# Substitutions in a minibinder for hnRNP F

The target is human heterogeneous nuclear ribonucleoprotein F (hnRNP F).

Target sequence: MGSSHHHHHHSSGLVPRGSHMASMTGGQQMGRGSNSADSANDGFVRLRGLPFGCTKEEIVQFFSGLEIVPNGITLPVDPEGKITGEAFVQFASQELAEKALGKHKERIGHRYIEVFKSSQEEVRSY

Starting binder sequence: LRRILRRLSPEQRVVFLDMIYMLEEYDRGSREARRHYRRQMRHNRREYRKYRPFFRELLAETSSRRERRRYRRMIRMLQ

Predicted structure:
């Protein structure tokens, strides 16, 4: 009963774009059967719905127990210096990013927070 | 705005300012952002309704057409 050539649970992330017809399969965070195309995820997630004045420290606490890489939080601001209500977070692994998706609709303050798969490309183009 | 904030507790100030911020997000937002705004409002309507009188005061103090439109939207949503 010992032959295992399954590789890991590091599937998911937002898709590498352009070259794959269905690289954005919605079931990716479920971790059913590893898919090598899914390993293109860089460990990034995107947050939406952040409350006024949300800080990087509050985001760290929201993801307590999930290691974020140094300087892994991008918290965009508008021309007036106010946060946009979105953020990007890079976790230390794709596996941790997949766990972070499980916090979708949990709260910071009075706001519930949406958590989506993302990628380094999406952060750079933001 | 300062006069209103002075009458609110620190926790109430956080909520009230966040409600104003949500109106700004709504104006700047994509369809997805507006949907998220509506979900936040629905989820917290009971708590947010307590702030309706303060939005009426804010509307009375505000001359900007854009800002007045935002505050009227909030007042209508909280009825």
């Amino acid at each position: 009963m010992g032959s295992s050539h399954h590789h890991h649970h590091h599937s998911s992330g937002l898709v590498p774009r352009g070259s794959h017809m269905a690289s954005m399969t919605g079931g990716q965070q479920m971790g059913r059967g590893s898919n090598s195309a899914d390993s293109a995820n860089d460990g990034f997630v995107r947050l939406r719905g952040l409350p006024f004045g949300c800080t990087k420290e509050e985001i760290v606490q929201f993801f307590s127990g999930l290691e974020i890489v140094p300087n892994g939080i991008t918290l965009p601001v508008d021309p007036e210096g106010k946060i946009t209500g979105e953020a990007f977070v890079q976790f230390a692994s794709q596996e941790l990013a997949e766990k972070a998706l499980g916090k979708h609709k949990e709260r910071i303050g009075h706001r519930y927070i949406e958590v989506f798969k993302s990628s380094q490309e999406e952060v750079r183009s933001y | 705005l300062r006069r209103i904030l002075r009458r609110l507790s620190p926790e109430q100030r956080v909520v009230f300012l966040d409600m104003i911020y949500m109106l700004e997000e709504y104006d700047r937002g994509s369809r997805e952002a507006r949907r998220h705004y509506r979900r936040q409002m629905r989820h917290n309507r009971r708590e947010y309704r307590k702030y309706r009188p303060f939005f009426r005061e804010l509307l009375a103090e505000t001359s900007s057409r854009r800002e007045r439109r935002r505050y009227r939207r909030m007042i209508r949503m909280l009825q």

Every structure and outcome here is a computational prediction, and none has been measured experimentally.

1. What happens when the binder changes glycine 29 to alanine and histidine 36 to phenylalanine? Predicted affinity rises, and this variant becomes the current lead. On helix 3, Phe36 gives up histidine's hydrogen bond to target Glu114 but still rests against target Arg48, Gly49, Tyr112 and Glu114. A nonpolar ring may suit this patch of strand and loop better. Loop position 29 makes no lasting contact either way, though its effect cannot be separated out.

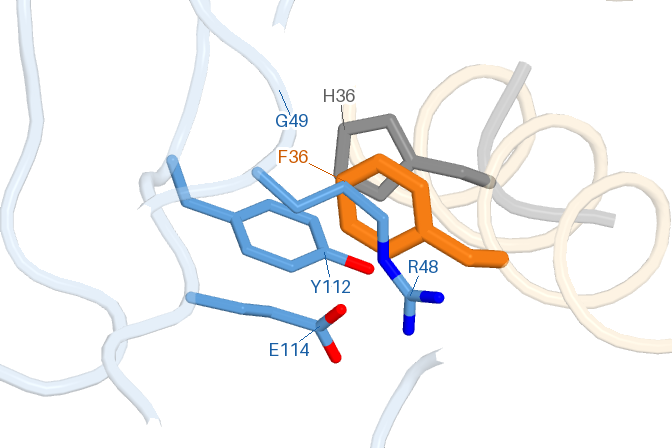
Histidine 36 to phenylalanine near target Arg48, Gly49, Tyr112 and Glu114, with the old side chain gray, the new one orange and target residues blue. Dashes in these pictures mark polar contacts in a single prediction; some don't hold up in repeat predictions, and the text doesn't count them.

2. How does the binder fare with glutamate 25 to threonine, arginine 31 to lysine, tyrosine 37 to asparagine and glutamate 47 to aspartate? Predicted affinity falls sharply, and no reliable complex emerges. In the current lead, Glu25 on helix 2 forms a salt bridge with target Arg111, which neutral threonine cannot replace. That is a plausible cause, although Glu47 also touched target His110 and Tyr37 grazed target Arg111.

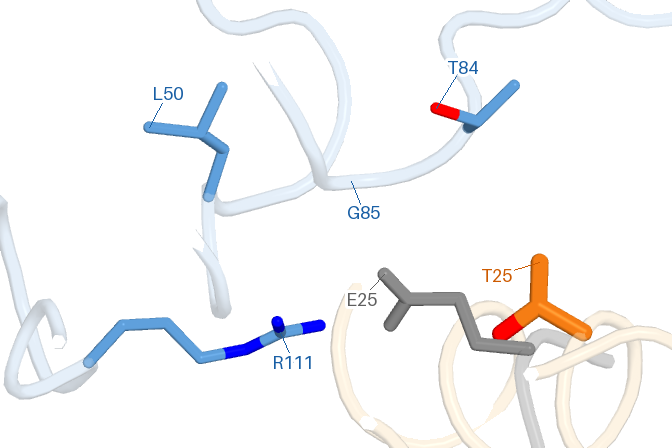
Glutamate 25 to threonine, overlaid near target Leu50, Thr84, Gly85 and Arg111.

3. What follows from tyrosine 21 to lysine, phenylalanine 36 to glutamate, alanine 60 to arginine and serine 64 to aspartate? The fall in predicted affinity is large, and the binder's placement is uncertain. Charges replace both Phe36 and Tyr21, which lay against target Pro51 and Phe52 and hydrogen-bonded to the backbone of target Ile83 and Gly85. Losing these rings probably matters more than changing positions 60 and 64, away from the interface.

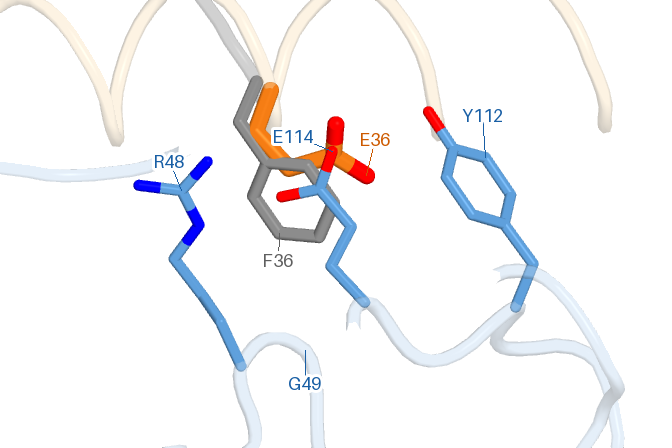
Phenylalanine 36 to glutamate, overlaid near target Arg48, Tyr112 and Glu114.

4. What is the effect of valine 14 to glutamate, phenylalanine 36 to threonine, alanine 60 to arginine and glutamate 67 to alanine? Predicted affinity falls steeply, without a dependable binding arrangement. Of these binder residues, only Phe36 had steady target contacts. Small, polar threonine probably cannot cover the surface that the ring did.

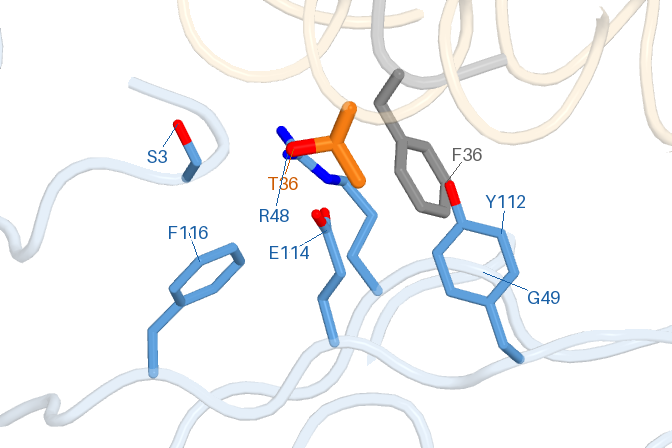
Phenylalanine 36 to threonine, overlaid near target Arg48, Gly49 and Tyr112.

5. How do glutamate 25 to aspartate and arginine 28 to asparagine, both on helix 2, affect binding? They bring a large fall in predicted affinity. Asp25 keeps the salt bridge to target Arg111, and position 28 has no stable contact before or after. Elsewhere, binder Tyr48 reaches target His110, but Asp18 loses its packing against target Phe52, and Tyr21 lets go of target Pro51 and Ile83. The cost may lie in this looser hold on the target's loops.

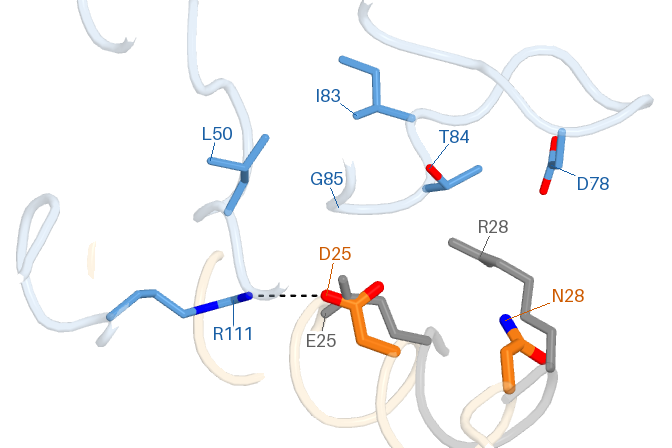
Glutamate 25 to aspartate and arginine 28 to asparagine near target Asp78, Ile83 and Arg111.

6. What comes of aspartate 18 to methionine with phenylalanine 36 to tryptophan? Predicted affinity falls a long way, and the complex cannot be modelled with confidence. Methionine cannot reproduce Asp18's salt bridge to target Arg111 or its hydrogen bond to the backbone of target Phe52. Tryptophan may also be too bulky beside target Gly49, so either substitution could be responsible.

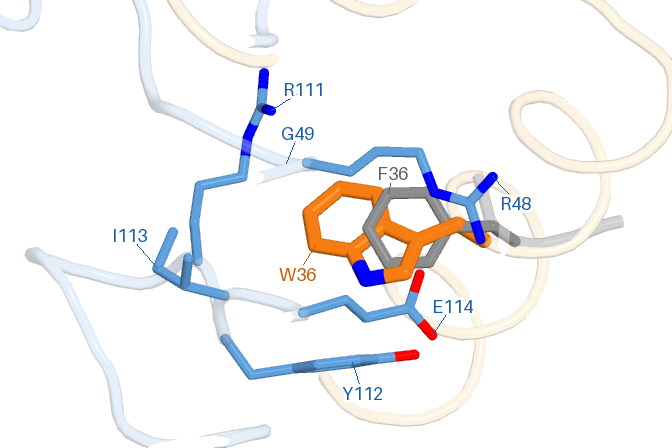
Phenylalanine 36 to tryptophan, overlaid near target Arg48, Gly49 and Tyr112.

7. Where do valine 14 to glutamate, tyrosine 21 to arginine, arginine 28 to asparagine and asparagine 44 to aspartate take the design? Predicted affinity rises greatly, making this the current lead. The binder repositions: Arg21 abandons tyrosine's loop contacts and only brushes target Arg111, while Glu14 meets target His110 and Asn28 pairs backbone to backbone with target Ile83. Asp44 trades a hydrogen bond to target His110's backbone for a salt bridge with target Arg107, and Glu25 gains a hydrogen bond to target Phe52's backbone. Glu14 and Asn28 each appeared in earlier losing variants, so the benefit probably depends on the combination.

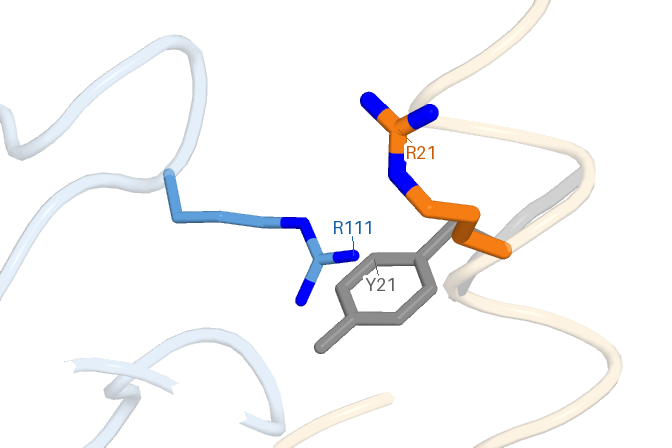
Tyrosine 21 to arginine, overlaid near target Arg111.

8. What do glutamate 25 to proline and tyrosine 48 to phenylalanine do? Predicted affinity falls heavily as the binder moves. Pro25 still touches target Phe52 but loses the hydrogen bond there, the contact with target Ile83 and the salt bridge to target Arg111. Proline may also distort helix 2. Binder Phe48 sits more firmly against target His110, apparently without making up the loss.

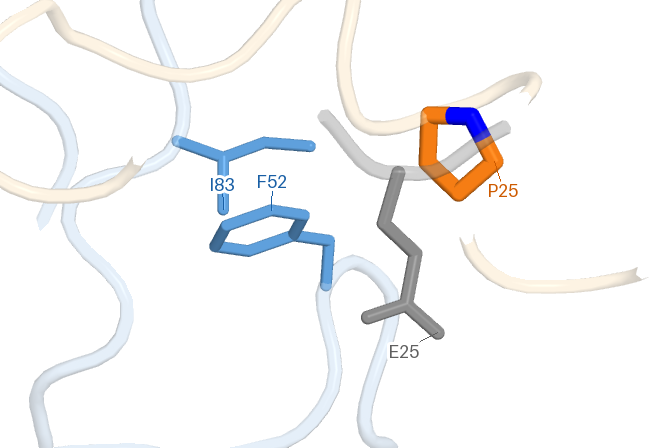
Glutamate 25 to proline, overlaid near target Phe52 and Ile83.

9. What results from valine 15 to proline and phenylalanine 36 to arginine? There is a steep fall in predicted affinity. The binder shifts, and Arg36 exchanges the ring's packing for a salt bridge with target Glu86, at the price of approaching the positive target Arg48. Pro15 retains little of valine's contact with target His110, and binder Asp18 parts from target Arg111. Charge repulsion and a disturbed helix could both contribute.

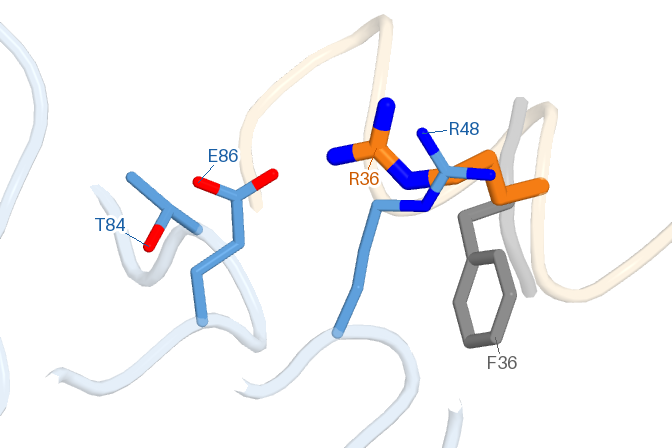
Phenylalanine 36 to arginine, overlaid near target Arg48, Thr84 and Glu86.

10. How does the design respond to glutamate 14 to lysine, glutamate 25 to lysine, serine 30 to glutamate and arginine 39 to alanine? Predicted affinity falls sharply, leaving no trustworthy structure of the complex. Lys25 puts a positive charge where an acid paired with target Arg111, probably turning attraction into repulsion. Glu14's contact with target His110 and Ser30's backbone bond to target Ile83 are also at risk. Removing Arg39's charge near target Arg48 does not rescue the variant.

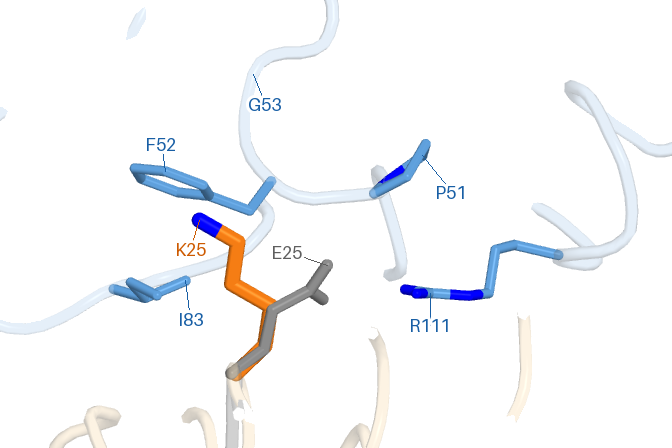
Glutamate 25 to lysine, overlaid near target Phe52, Ile83 and Arg111.

11. What happens on helix 3 with phenylalanine 36 to tyrosine and aspartate 44 to asparagine? Predicted affinity falls substantially. Tyr36 adds hydrogen bonds to the backbone of target Gly49 and Tyr112 but leaves target Arg48. Asn44 hydrogen-bonds to target Arg107 and His110 in place of the salt bridge, and binder Ser30 and Ala33 release target Ile83 and Thr84. The new hydrogen bonds seem a poor exchange for the lost charge pair and loop contacts.

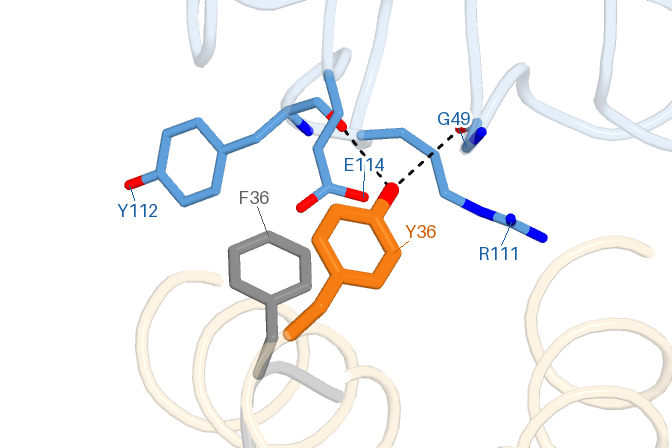
Phenylalanine 36 to tyrosine, overlaid near target Gly49, Tyr112 and Glu114.

12. What follows from glutamate 14 to isoleucine, phenylalanine 36 to tryptophan, arginine 39 to glycine and histidine 43 to isoleucine? Predicted affinity again falls far, and the binder finds no convincing position. Tryptophan may crowd the Phe36 site, while glycine could loosen helix 3. The isoleucines also replace residues that touched target His110 and Tyr112, so no single cause stands out.

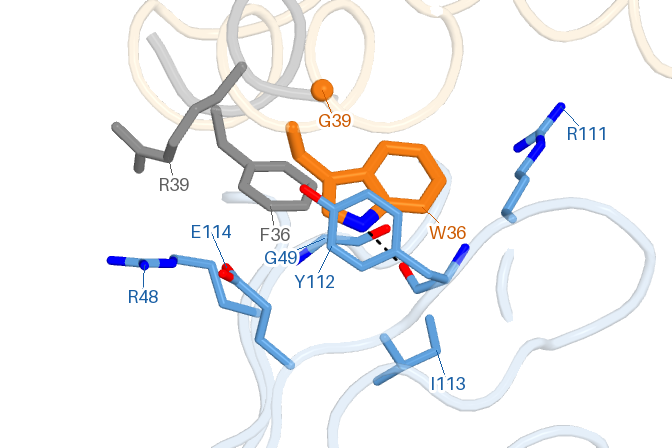
Phenylalanine 36 to tryptophan and arginine 39 to glycine near target Arg48, Tyr112 and Glu114.

13. How does the binder fare with glutamate 25 to aspartate, tyrosine 48 to arginine, arginine 56 to glutamate and arginine 73 to phenylalanine? Predicted affinity rises, and the variant takes over as the current lead. Asp25 preserves glutamate's contacts with target Phe52, Ile83 and Arg111, so the shorter acid seems to fit here, unlike in variant 5's setting. Binder Arg48 hydrogen-bonds to target His110's backbone, which tyrosine only skimmed, despite lying near the positive target Arg107. Binder Tyr37 and Gln40 gain hydrogen bonds to the backbone of target Leu50 and Gly49, respectively. Positions 56 and 73 stay off the interface, and the credit cannot be divided.

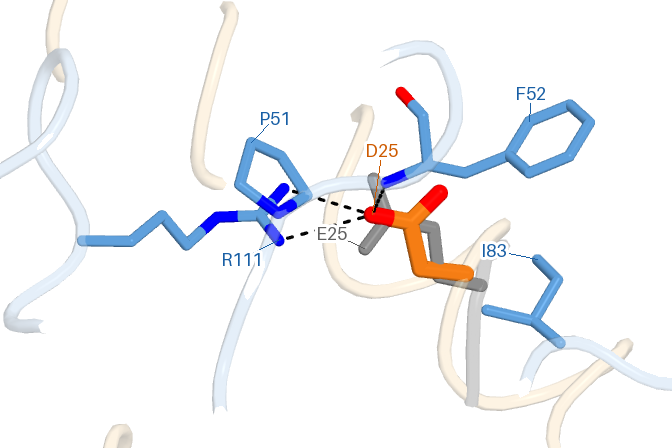
Glutamate 25 to aspartate near target Phe52, Ile83 and Arg111.

14. What is the effect of serine 30 to asparagine and tyrosine 37 to arginine? A large fall in predicted affinity results, with no reliable docking. Tyr37 lay against target Gly49 and Ile83 while hydrogen-bonding to target Leu50's backbone, a fit that flexible, charged arginine is unlikely to match. Asn30 might also disturb the binder loop's backbone bond to target Ile83.

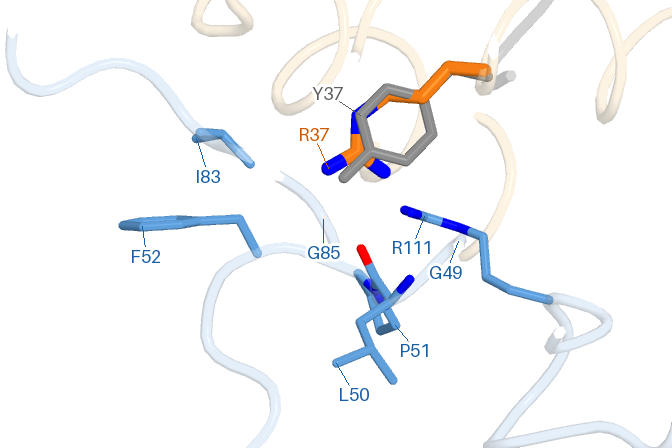
Tyrosine 37 to arginine, overlaid near target Gly49, Leu50 and Ile83.

15. What do arginine 21 to tyrosine and arginine 48 to phenylalanine do? Predicted affinity falls, though less severely than in the previous variant. Tyr21 recovers none of its original loop contacts and, like arginine, only grazes target Arg111. Phe48 cannot make arginine's hydrogen bond to target His110, which may explain the decline. Binder Glu14 also loses target His110, and Arg39 loses a salt bridge to target Glu114.

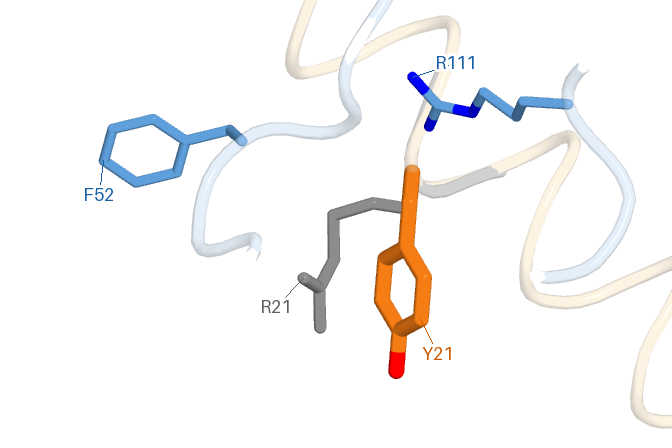
Arginine 21 to tyrosine near target Phe52 and Arg111.

16. What comes of asparagine 28 to glycine, phenylalanine 36 to tyrosine, aspartate 44 to asparagine and arginine 48 to valine? Predicted affinity falls steeply, and the binding geometry is unresolved. Tyr36 and Asn44 repeat variant 11's pairing, again giving up the charge that met target Arg107. Glycine also removes a side chain that touched target Ile83, and valine's side chain cannot hydrogen-bond to target His110. These losses may add together.

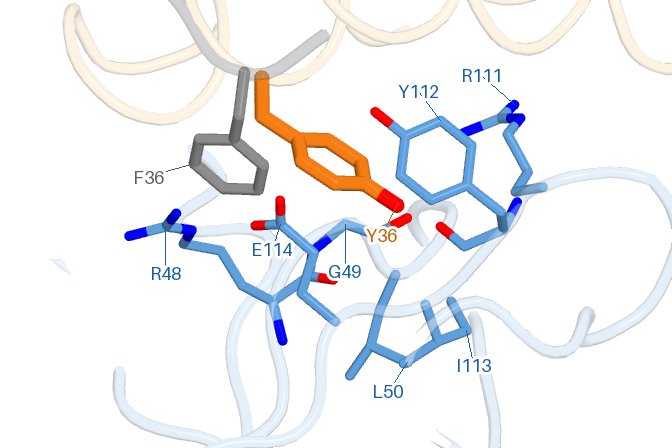
Phenylalanine 36 to tyrosine, overlaid near target Arg48, Gly49 and Tyr112.

17. How do tyrosine 37 to phenylalanine and arginine 48 to serine affect binding? The fall in predicted affinity is large. Lacking the hydroxyl, Phe37 loses the hydrogen bond to target Leu50, leaves target Gly49 and Ile83, and only skims target Phe52 and Arg111. Ser48 makes no lasting contact, and binder Asp25 loses its bonds to target Phe52 and Arg111. The hydroxyl may anchor this region, although it is not tested alone.

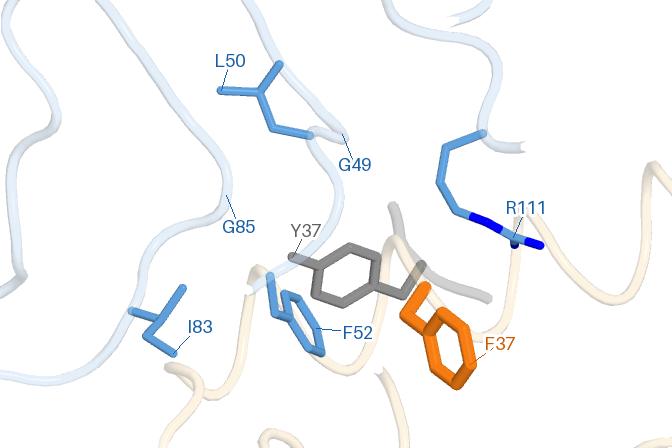
Tyrosine 37 to phenylalanine near target Gly49, Leu50, Phe52 and Ile83.

18. What results from glutamate 14 to tyrosine, alanine 29 to phenylalanine, phenylalanine 36 to isoleucine and histidine 43 to isoleucine? Predicted affinity falls sharply. The binder shifts as Tyr14 leaves target His110 for target Pro51, Glu58, Ile108 and Gly109, and Phe29 settles against target Phe52 and Ile83. Ile43 keeps histidine's contact with target Tyr112, but Ile36 holds only target Arg48, losing Gly49 and Gly85. Binder Asp18 and Met22 no longer nestle against target Arg111, suggesting that the new contacts displace more useful ones.

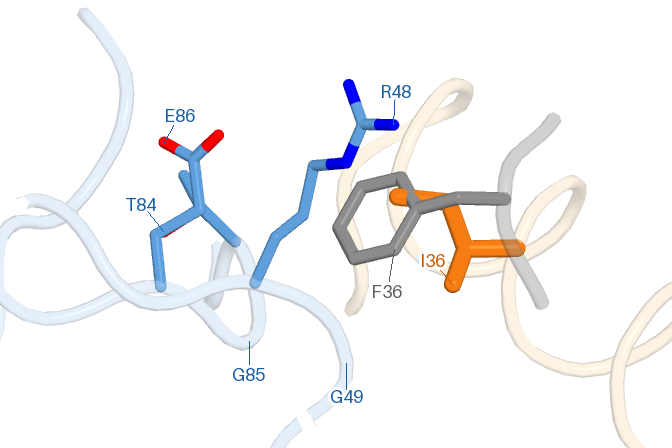
Phenylalanine 36 to isoleucine near target Arg48, Gly49 and Gly85.

The best design overall is variant 13, which carries forward the substitutions of variants 1 and 7. Its predicted affinity is far above the starting binder's, and its interface is modelled with confidence.

Final binder sequence: LRRILRRLSPEQREVFLDMIRMLEDYDNASREARRFYRRQMRHDRRERRKYRPFFEELLAETSSRRERRRYRFMIRMLQ

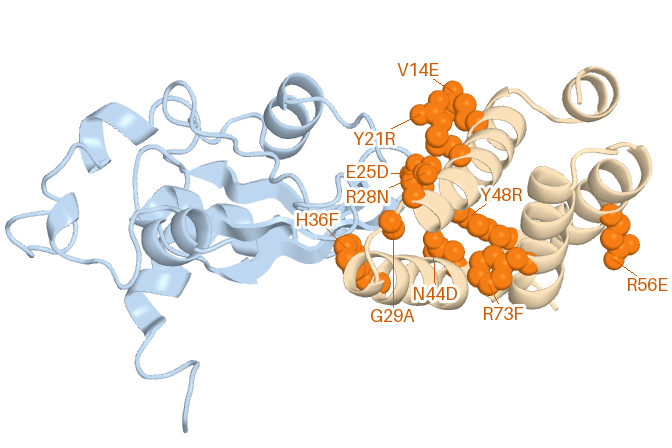
The whole final complex, with the target pale blue, the binder pale orange and side chains that differ from the start shown as orange spheres.

The predictions favor acids facing the target's arginines: binder Asp18 and an aspartate or glutamate at 25 for target Arg111, and Asp44 for target Arg107. On helix 3, they favor phenylalanine at 36 against target Arg48, Gly49 and Gly85, and tyrosine at 37 to reach target Leu50's backbone, with Gln40 bonding to the backbone of target Gly49 and Tyr112. Binder Glu14, Val15 and Arg48 surround target His110, while Asn28 and Ser30 hold target Ile83 through backbone hydrogen bonds.

The predictions disfavor removing or reversing the arginine-facing acids, putting proline in helix 2, and replacing Phe36 or Tyr37, even with another aromatic residue. Because substitutions always come in groups, these preferences are inferences, and a residue that suits one binding arrangement may not suit another.